# Designing a nanobody against CbiX

This site on the cobalamin biosynthesis protein CbiX, from Thermoanaerobacteraceae, mixes two kinds of chemistry. Leucine, proline and phenylalanine lie among glutamates, lysines and a histidine, so a binder must cover nonpolar surface while leaving the polar groups access to water or to new partners.

Target sequence: MGKGLLIIAHGSRVEETREAVYQVINKIKSFKIYKDVKAGFMEFNQPDISTSIREFVKEGIYDIIAVPMFLFEGNHVLHDIPEVFGKEKEKYPALKIKFAKSIGYDDRIVDIMLERAKEVE

Starting nanobody: QVQLVESGGGVVQAGGSLRLSCAASGSVSNIKRMAWYRQAPGNVRRLVAAILTGNGDTNYEDSVRGRFTISRDNAENTVSLQMNSLKPEDTAIYYCNVLLWSDEEKGYEFSWGQGTQVTVSS

In silico complex, binder last:
């Protein structure tokens, strides 16, 4: 199935933010599950969400799974991002975007938090 | 599955007021945002106002800020739009909209009402 994966992040003026997001994307690409994997940033970094959606369309990918790289739901996940999707669907009616929920609680986050705490002991 | 029923549309003179109401039924516990959109003749459907069900945060289109107020009744799963100081430019079909989490699809989905006509005469 030729689906695109869109990883959505807030973005930051701190360069390491963009680098971390692309580490995730490159690891996912190595699994060869999706036809392509792209980042979409809300602020500060390129490309933005709209740009990445349009690049999927240029590649002939209209079936997109979007995953927010956010710990929790807020105005971005529940309002801002859905509004961007709505505008892109008006421009490209063949788009099918499935929007997943935020990371939320996961046992793996607990493990990461404990590891980070241990590193400064 | 969510069903949305709009009410409160009609004809009003410029400067007047209307209150739109939208009742949600079905799997309403998964609604995360309720909103009103409008579509004027020959135009695309555009957001008017939205409210998050979790914390009550609101968003408004600039042209209605200060004139329209979105509010929600959690107990009734009803969203309302109080429209004051109406202008002929507010003439449109108004649609109720929700963003909901679908347990079946494991994703966020929009659901739409059928719309209610608002006509503001000069």
């Amino acid at each position: 199935m030729g689906k695109g994966l869109l990883i959505i992040a807030h973005g930051s003026r701190v360069e390491e933010t963009r680098e971390a997001v692309y580490q995730v994307i490159n690891k996912i690409k190595s699994f060869k599950i999706y036809k392509d994997v792209k980042a979409g940033f809300m602020e500060f970094n390129q490309p933005d969400i709209s740009t990445s959606i349009r690049e999927f369309v240029k590649e002939g990918i209209y079936d997109i799974i979007a995953v927010p790289m956010f710990l929790f739901e807020g105005n971005h996940v529940l309002h801002d991002i859905p509004e961007v999707f709505g505008k892109e669907k008006e421009k490209y009616p063949a788009l099918k975007i499935k929007f997943a929920k935020s990371i939320g609680y996961d046992d793996r986050i607990v493990d990461i938090m404990l590891e980070r705490a241990k590193e400064v002991e | 599955q969510v069903q949305l029923v709009e009410s409160g549309g009609g004809v009003v003179q410029a400067g007047g007021s209307l209150r739109l109401s939208c009742a949600a039924s079905g799997s309403v516990s998964n609604i995360k945002r309720m909103a009103w959109y409008r579509q004027a003749p020959g135009n695309v459907r555009r957001l008017v106002a939205a409210i998050l069900t979790g914390n009550g945060d609101t968003n408004y289109e600039d042209s209605v800020r200060g004139r329209f107020t979105i509010s929600r009744d959690n107990a009734e799963n009803t969203v309302s739009l109080q429209m004051n100081s109406l202008k002929p430019e507010d003439t449109a079909i108004y649609y109720c909209n929700v963003l909901l989490w679908s347990d079946e699809e494991k994703g966020y989905e929009f659901s739409w009402g059928q719309g209610t006509q608002v006509t503001v005469s000069s």

Every structure and every effect on binding described here comes from a computer model, and none has been measured. Residues are numbered sequentially along each chain, without an antibody numbering scheme. All changes are in the binder, whose recognition loops are CDR1, CDR2 and CDR3. Each mutant is made from, and compared with, the parent sequence, meaning the best design so far.

## R33S and L99E

R33 in CDR1 lies against target H79, hydrogen-bonds to it and forms a salt bridge with target E83. L99 in CDR3 touches target L78 and P82. What happens when they become serine and glutamate?

Prediction: The changes are predicted to be very harmful and are dropped. The model cannot place the binder reliably. Serine lacks arginine's reach and charge, and glutamate brings charge to a nonpolar patch, so either could be responsible.

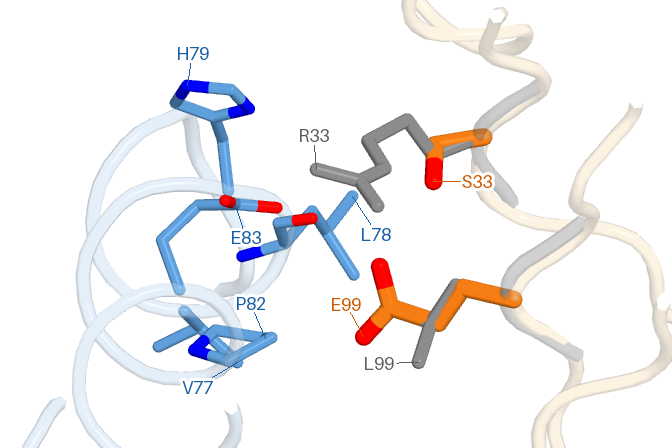
R33S and L99E overlaid on the parent's pose near target L78, H79, P82 and E83, with old side chains gray, new ones orange and target residues blue. Only one of the repeated predictions is pictured each time, with dashes for its possible hydrogen bonds; the text goes by what most predictions agree on, which may be fewer bonds.

## V28T and G107Y

V28 in CDR1 has no lasting contact with the target, and G107 in CDR3 only grazes target F99. What do threonine and tyrosine do here?

Prediction: Predicted affinity is higher, and this mutant becomes the parent sequence. Y107 rests against target strand residues K98 and F99, while T28 stays out of the interface. The salt bridge from binder E105 to target K98 disappears. The added ring plausibly covers enough surface to outweigh that loss, although neither change is tested alone.

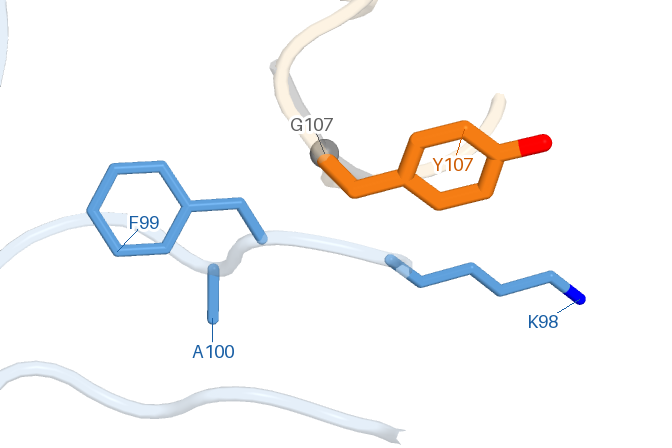
G107Y beside target K98, F99 and A100.

## K32L and R33Y

In CDR1, K32 leans on target L78, and R33 engages target H79 and E83. How does the binder fare with leucine and tyrosine in their places?

Prediction: There is a large predicted loss, so the parent sequence stays. No dependable binding arrangement emerges. Leucine could suit target L78, but tyrosine cannot form arginine's salt bridge, which may be the greater cost.

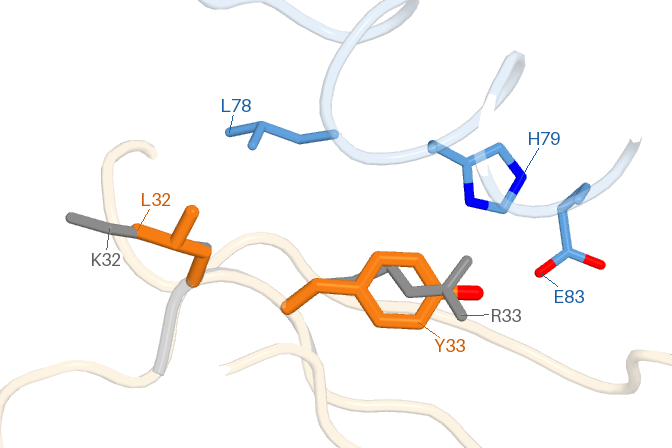
K32L and R33Y overlaid on the parent's pose, with target L78, H79 and E83.

## N59V and Y108K

N59 in CDR2 hydrogen-bonds to target N75 and touches target H79. Y108 in CDR3 hydrogen-bonds to target E73, pairs its backbone with that of target F99, and nestles among target V77, L78 and F99 through K101. What follows from valine at 59 and lysine at 108?

Prediction: The predicted effect is strongly negative, and neither change is kept. The binder's position becomes uncertain. Valine's side chain cannot hydrogen-bond, and a flexible lysine probably fills the space of a flat ring poorly.

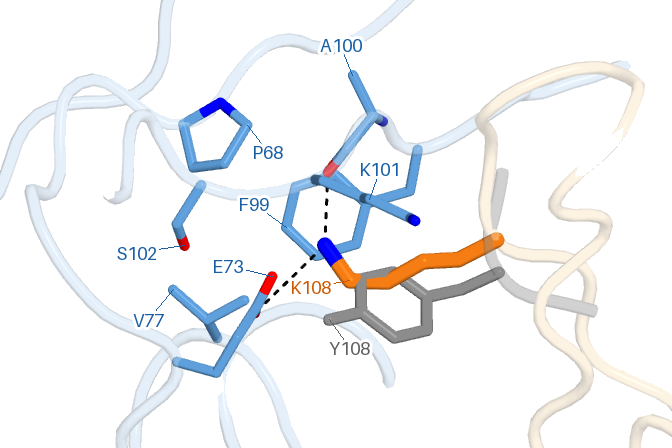
Y108K among target E73, V77, F99, A100 and K101.

## Y108N and F110W

Y108 spans the surface between target L78 and K101, while F110, also in CDR3, sits on target P82. What if the first shrinks to asparagine and the second grows to tryptophan?

Prediction: Predicted affinity is much lower, and the mutant is set aside. The model finds no convincing complex. Asparagine is probably too short to cover tyrosine's contacts, and tryptophan may crowd the target helix.

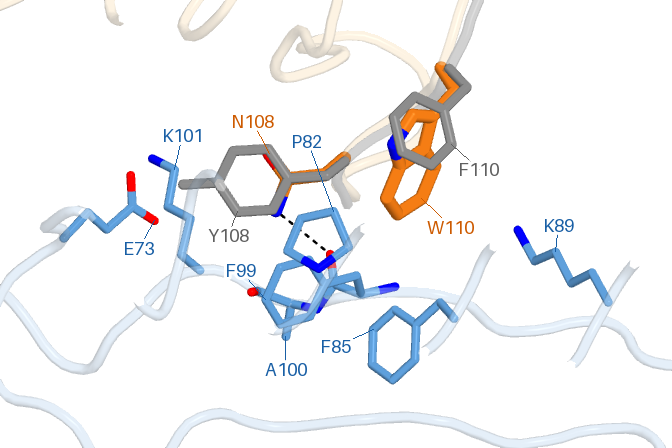
Y108N and F110W with target E73, P82, F85, F99 and K101.

## R33D and Y107D

R33 pairs with target E83, and Y107 covers target K98 and F99. How does aspartate at both positions affect binding?

Prediction: A large loss is predicted, and the parent sequence stands. The new contacts cannot be assigned with confidence. D33 would likely repel target E83, and although D107 might attract target K98, it gives up the ring's broad surface.

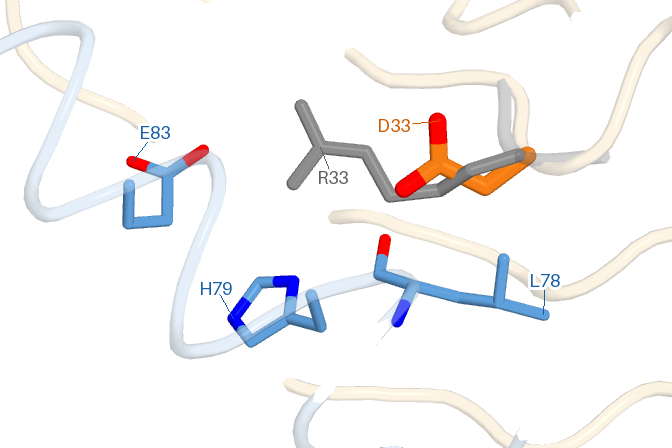
R33D overlaid on the parent's pose, beside target L78, H79 and E83.

## W101Q and Y107P

In CDR3, W101 lies against target A100 and K101, and Y107 against target K98 and F99. What comes of exchanging them for glutamine and proline?

Prediction: The pair is predicted to be very harmful and is discarded. The binder has no well-defined placement. Losing both aromatic side chains probably uncovers this stretch of the target, and proline may also distort the backbone pairing of neighboring binder residue Y108.

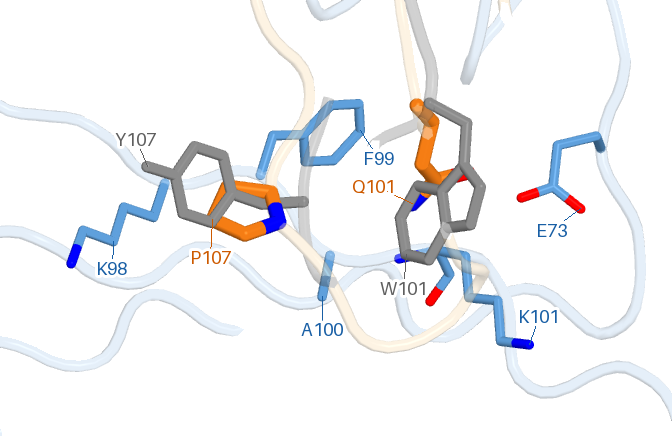
W101Q and Y107P overlaid on the parent's pose, near target E73 and K98 through K101.

## W101Q and F110T

W101 meets the target loop at A100 and K101, and F110 meets the target helix at P82. What is the effect of glutamine and threonine?

Prediction: Predicted affinity is far lower, so the parent sequence is retained. The modelled complex is unreliable. Aromatic rings pack well against proline and the carbon chain of lysine, and smaller polar groups probably offer too little surface to replace them.

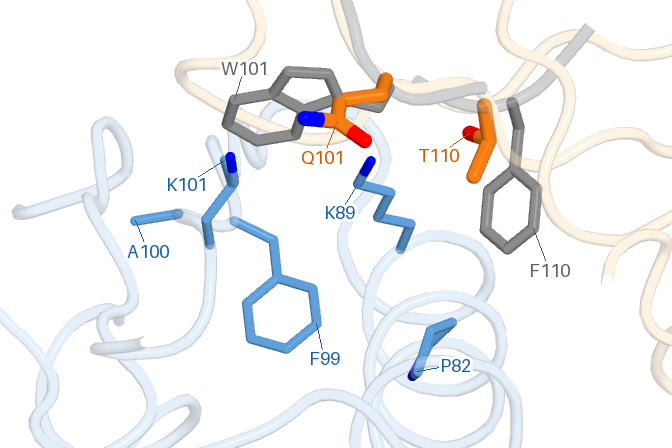
W101Q and F110T with target P82, F99, A100 and K101.

## R33H and Y107F

R33 bonds to target H79 and E83, while Y107 contacts target K98 and F99. How do histidine and phenylalanine compare?

Prediction: The predicted effect is strongly negative, and both changes are dropped. The model settles on no clear binding mode. Phenylalanine preserves the ring, so suspicion falls on histidine, which is shorter than arginine and mostly neutral, though the pair leaves this unproven.

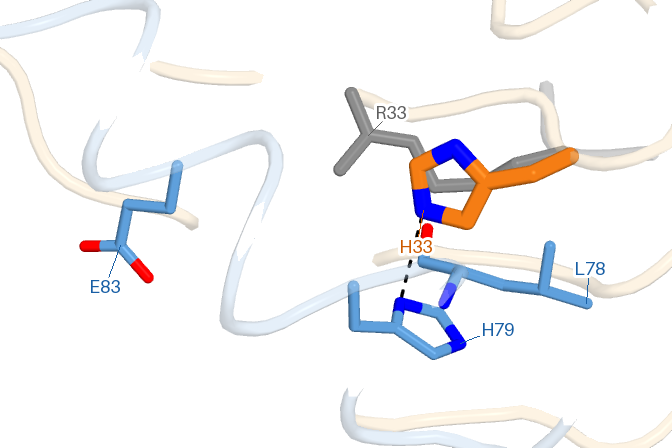
R33H near target L78, H79 and E83.

## N59L and Y107R

N59 hydrogen-bonds to target N75, and Y107 lies along target K98 and F99. What happens with leucine at 59 and arginine at 107?

Prediction: The predicted loss is large, leaving the parent sequence in place. There is no trustworthy interface to inspect. Leucine lacks asparagine's hydrogen-bonding amide, and arginine may be repelled by target K98.

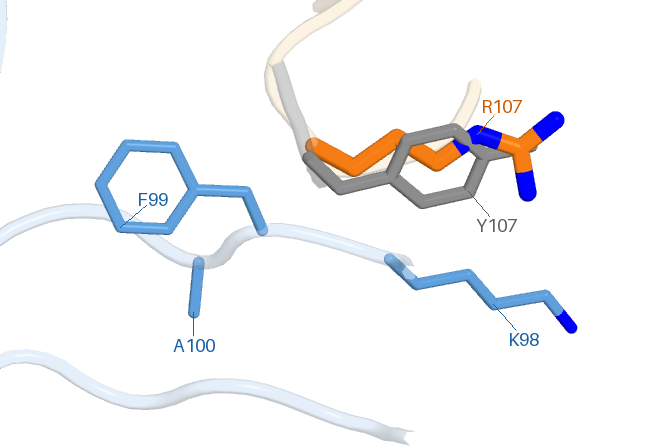
Y107R beside target K98, F99 and A100.

## A50G and W101R

A50 in CDR2 brushes target H79, and W101 covers target A100 and K101. What do glycine and arginine bring?

Prediction: Together they are predicted to be very harmful, and neither is carried forward. How the binder docks is unresolved. Arginine would put positive charge beside target K101, while glycine may loosen the start of CDR2.

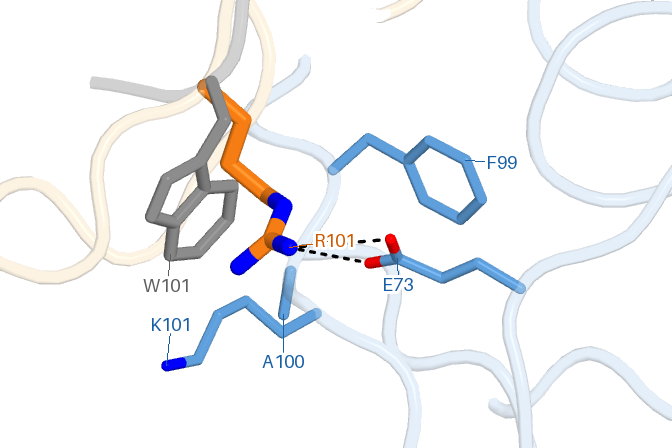
W101R with target E73, F99, A100 and K101.

## N59L and K106W

N59 contacts target N75 and H79, whereas K106 in CDR3 only just reaches target A100. How does the binder respond to leucine and tryptophan?

Prediction: Predicted affinity is much lower, and the parent sequence remains. The model gives no reliable fit. Every mutant replacing N59 fares badly, which suggests that its hydrogen bond matters, but each carries another change, here a bulky ring that might disturb CDR3.

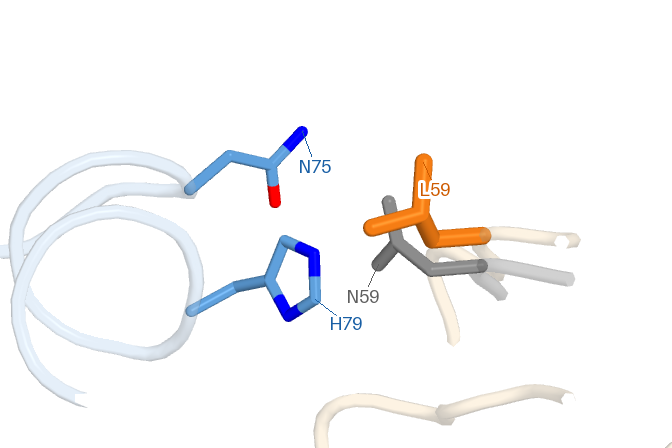
N59L next to target N75 and H79.

## Y107D and F110L

Y107 rests on target K98 and F99, and F110 on target P82. What if they become aspartate and leucine?

Prediction: The mutant shows a large predicted loss and is not kept. Its orientation on the target is uncertain. Aspartate probably sacrifices packing along the strand, and leucine, though nonpolar, offers proline no flat face.

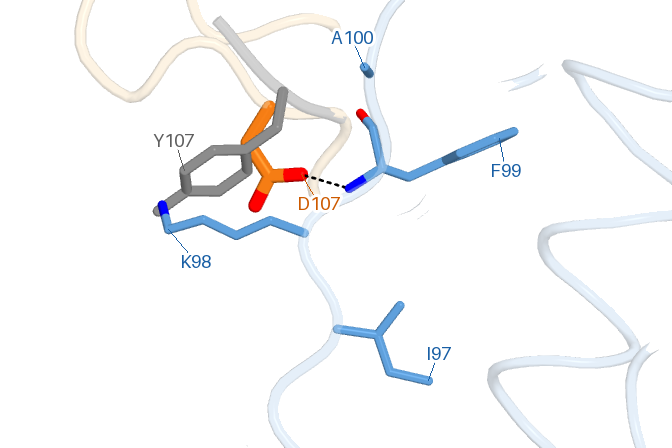
Y107D beside target I97, K98, F99 and A100.

## L52A and Y108F

L52 in CDR2 touches target L78, as does Y108, which also hydrogen-bonds to target E73. What results from trimming them to alanine and phenylalanine?

Prediction: The predicted effect is strongly negative, so the parent sequence holds. No credible docking is found. Phenylalanine lacks the hydroxyl that can bond to target E73, and alanine would cover less of target L78. Either loss, or both, could explain the result.

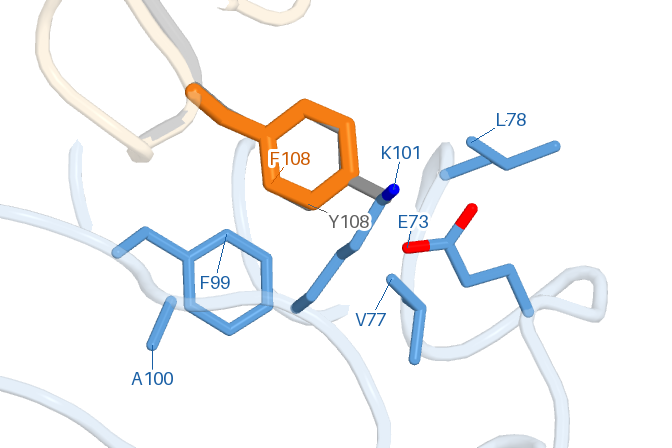
Y108F among target E73, V77, L78 and F99 through K101.

## R33L and Y107H

R33 reaches target H79 and E83, and Y107 meets target K98 and F99. How do leucine and histidine perform there?

Prediction: They are predicted to be very harmful and are dropped. The model cannot position the binder with confidence. As in the other mutants at 33, the missing long, positive side chain is a likely cause, and the smaller ring at 107 may contribute.

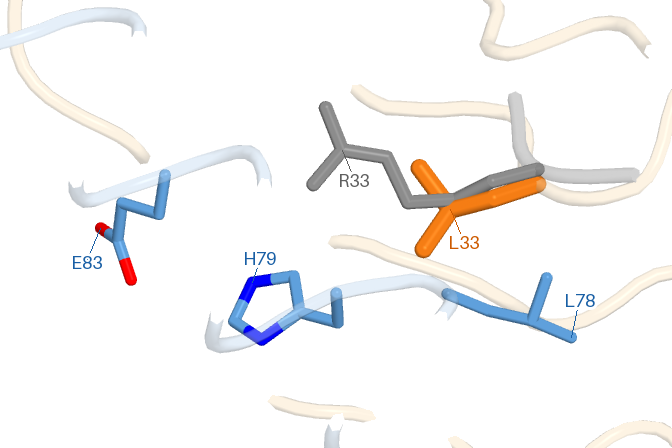
R33L near target L78, H79 and E83.

## L99I and Y107Q

In the parent sequence, L99 touches target L78, and Y107 touches target K98 and F99. What difference do isoleucine and glutamine make?

Prediction: Predicted affinity is far lower, and the mutant is set aside. I99 contacts target P82 instead of L78, Q107 keeps target K98 but loses F99, and binder framework residue V44 gains contact with target E90. Poorer coverage of target L78 and F99 is a plausible reason.

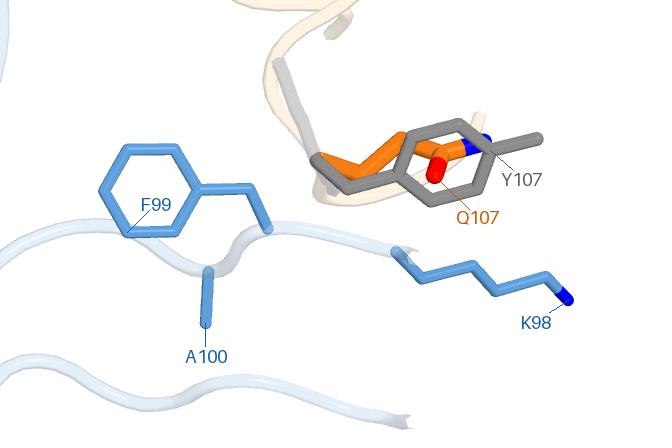
Y107Q beside target K98, F99 and A100.

## D57N and E109V

Neither D57 in CDR2 nor E109 in CDR3 touches the target consistently. What happens when they become asparagine and valine?

Prediction: The pair is predicted to be helpful, and this mutant becomes the parent sequence. N57 and V109 also make no lasting target contact, so contacts do not explain the gain. Removing negative charge might ease the approach to the site's glutamates, or the loops may be better shaped.

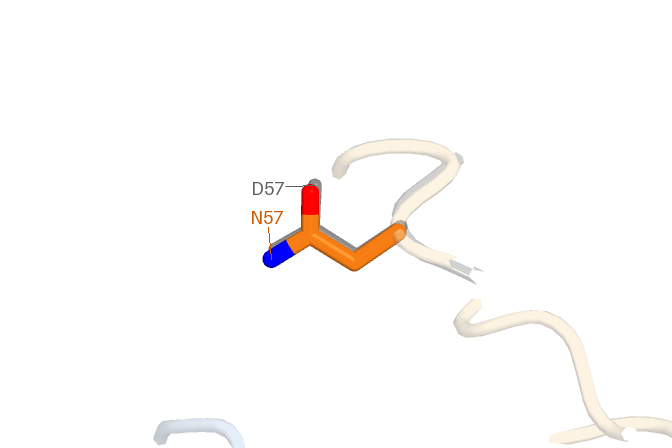
D57N, with no target residue close enough to be drawn.

## K32L and W101Y

K32 leans on target L78, and W101 spans target A100 and K101. What is the effect of leucine at 32 and tyrosine at 101?

Prediction: There is a predicted loss, and the parent sequence stays. L32 still touches target L78, and binder Y108 gains contact with target V77, but Y101 reaches only target K101. The smaller ring's loss of target A100 may be the cost, although K32L could share the blame.

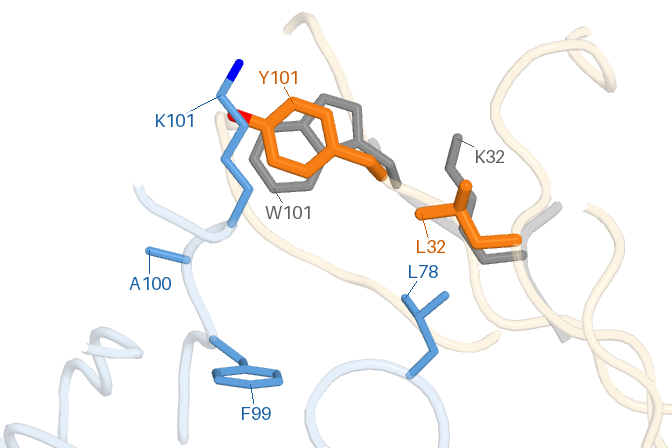
K32L and W101Y with target L78, F99, A100 and K101.

## The final design

The best design carries V28T, D57N, G107Y and E109V. Its predicted affinity is much higher than that of the starting nanobody, and its interface is modelled with confidence.

Final sequence: QVQLVESGGGVVQAGGSLRLSCAASGSTSNIKRMAWYRQAPGNVRRLVAAILTGNGNTNYEDSVRGRFTISRDNAENTVSLQMNSLKPEDTAIYYCNVLLWSDEEKYYVFSWGQGTQVTVSS

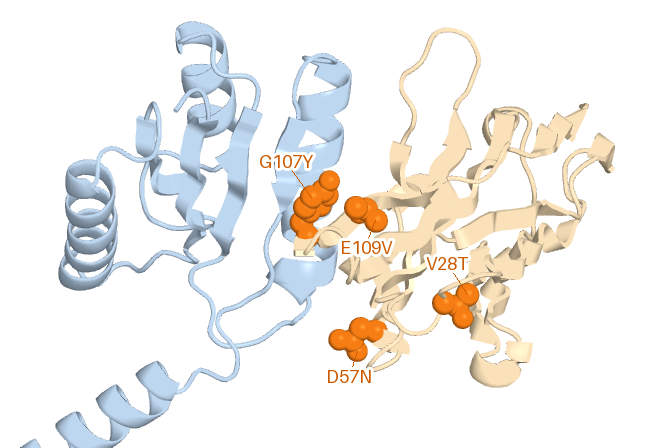
The final complex, with the target pale blue, the binder pale orange and side chains that differ from the start as orange spheres.

## What this target wants from a binder

Because the changes come in pairs, the needs of individual positions are inferred. On the target's helical side, the predictions favor matched polar partners: a long, positive R33 for target H79 and E83, and the N59 amide for target N75. Binder framework residues Y37 and L47 also meet target E83, but are untested. Binder K32, L52 and L99 surround target L78 with nonpolar carbon.

In CDR3, the predictions favor aromatic side chains: W101 on target A100 and K101, Y107 on target K98, and F110 on target P82. Binder Y108 combines broad packing with hydrogen bonds to target E73 and the backbone of target F99.

The predictions disfavor replacing R33 or N59, trimming the cover over target L78, and trading the CDR3 rings for small or charged groups. They favor keeping that core and making changes at its edges, such as adding a ring beside the target strand or neutralizing acidic binder residues that have no partner on the target.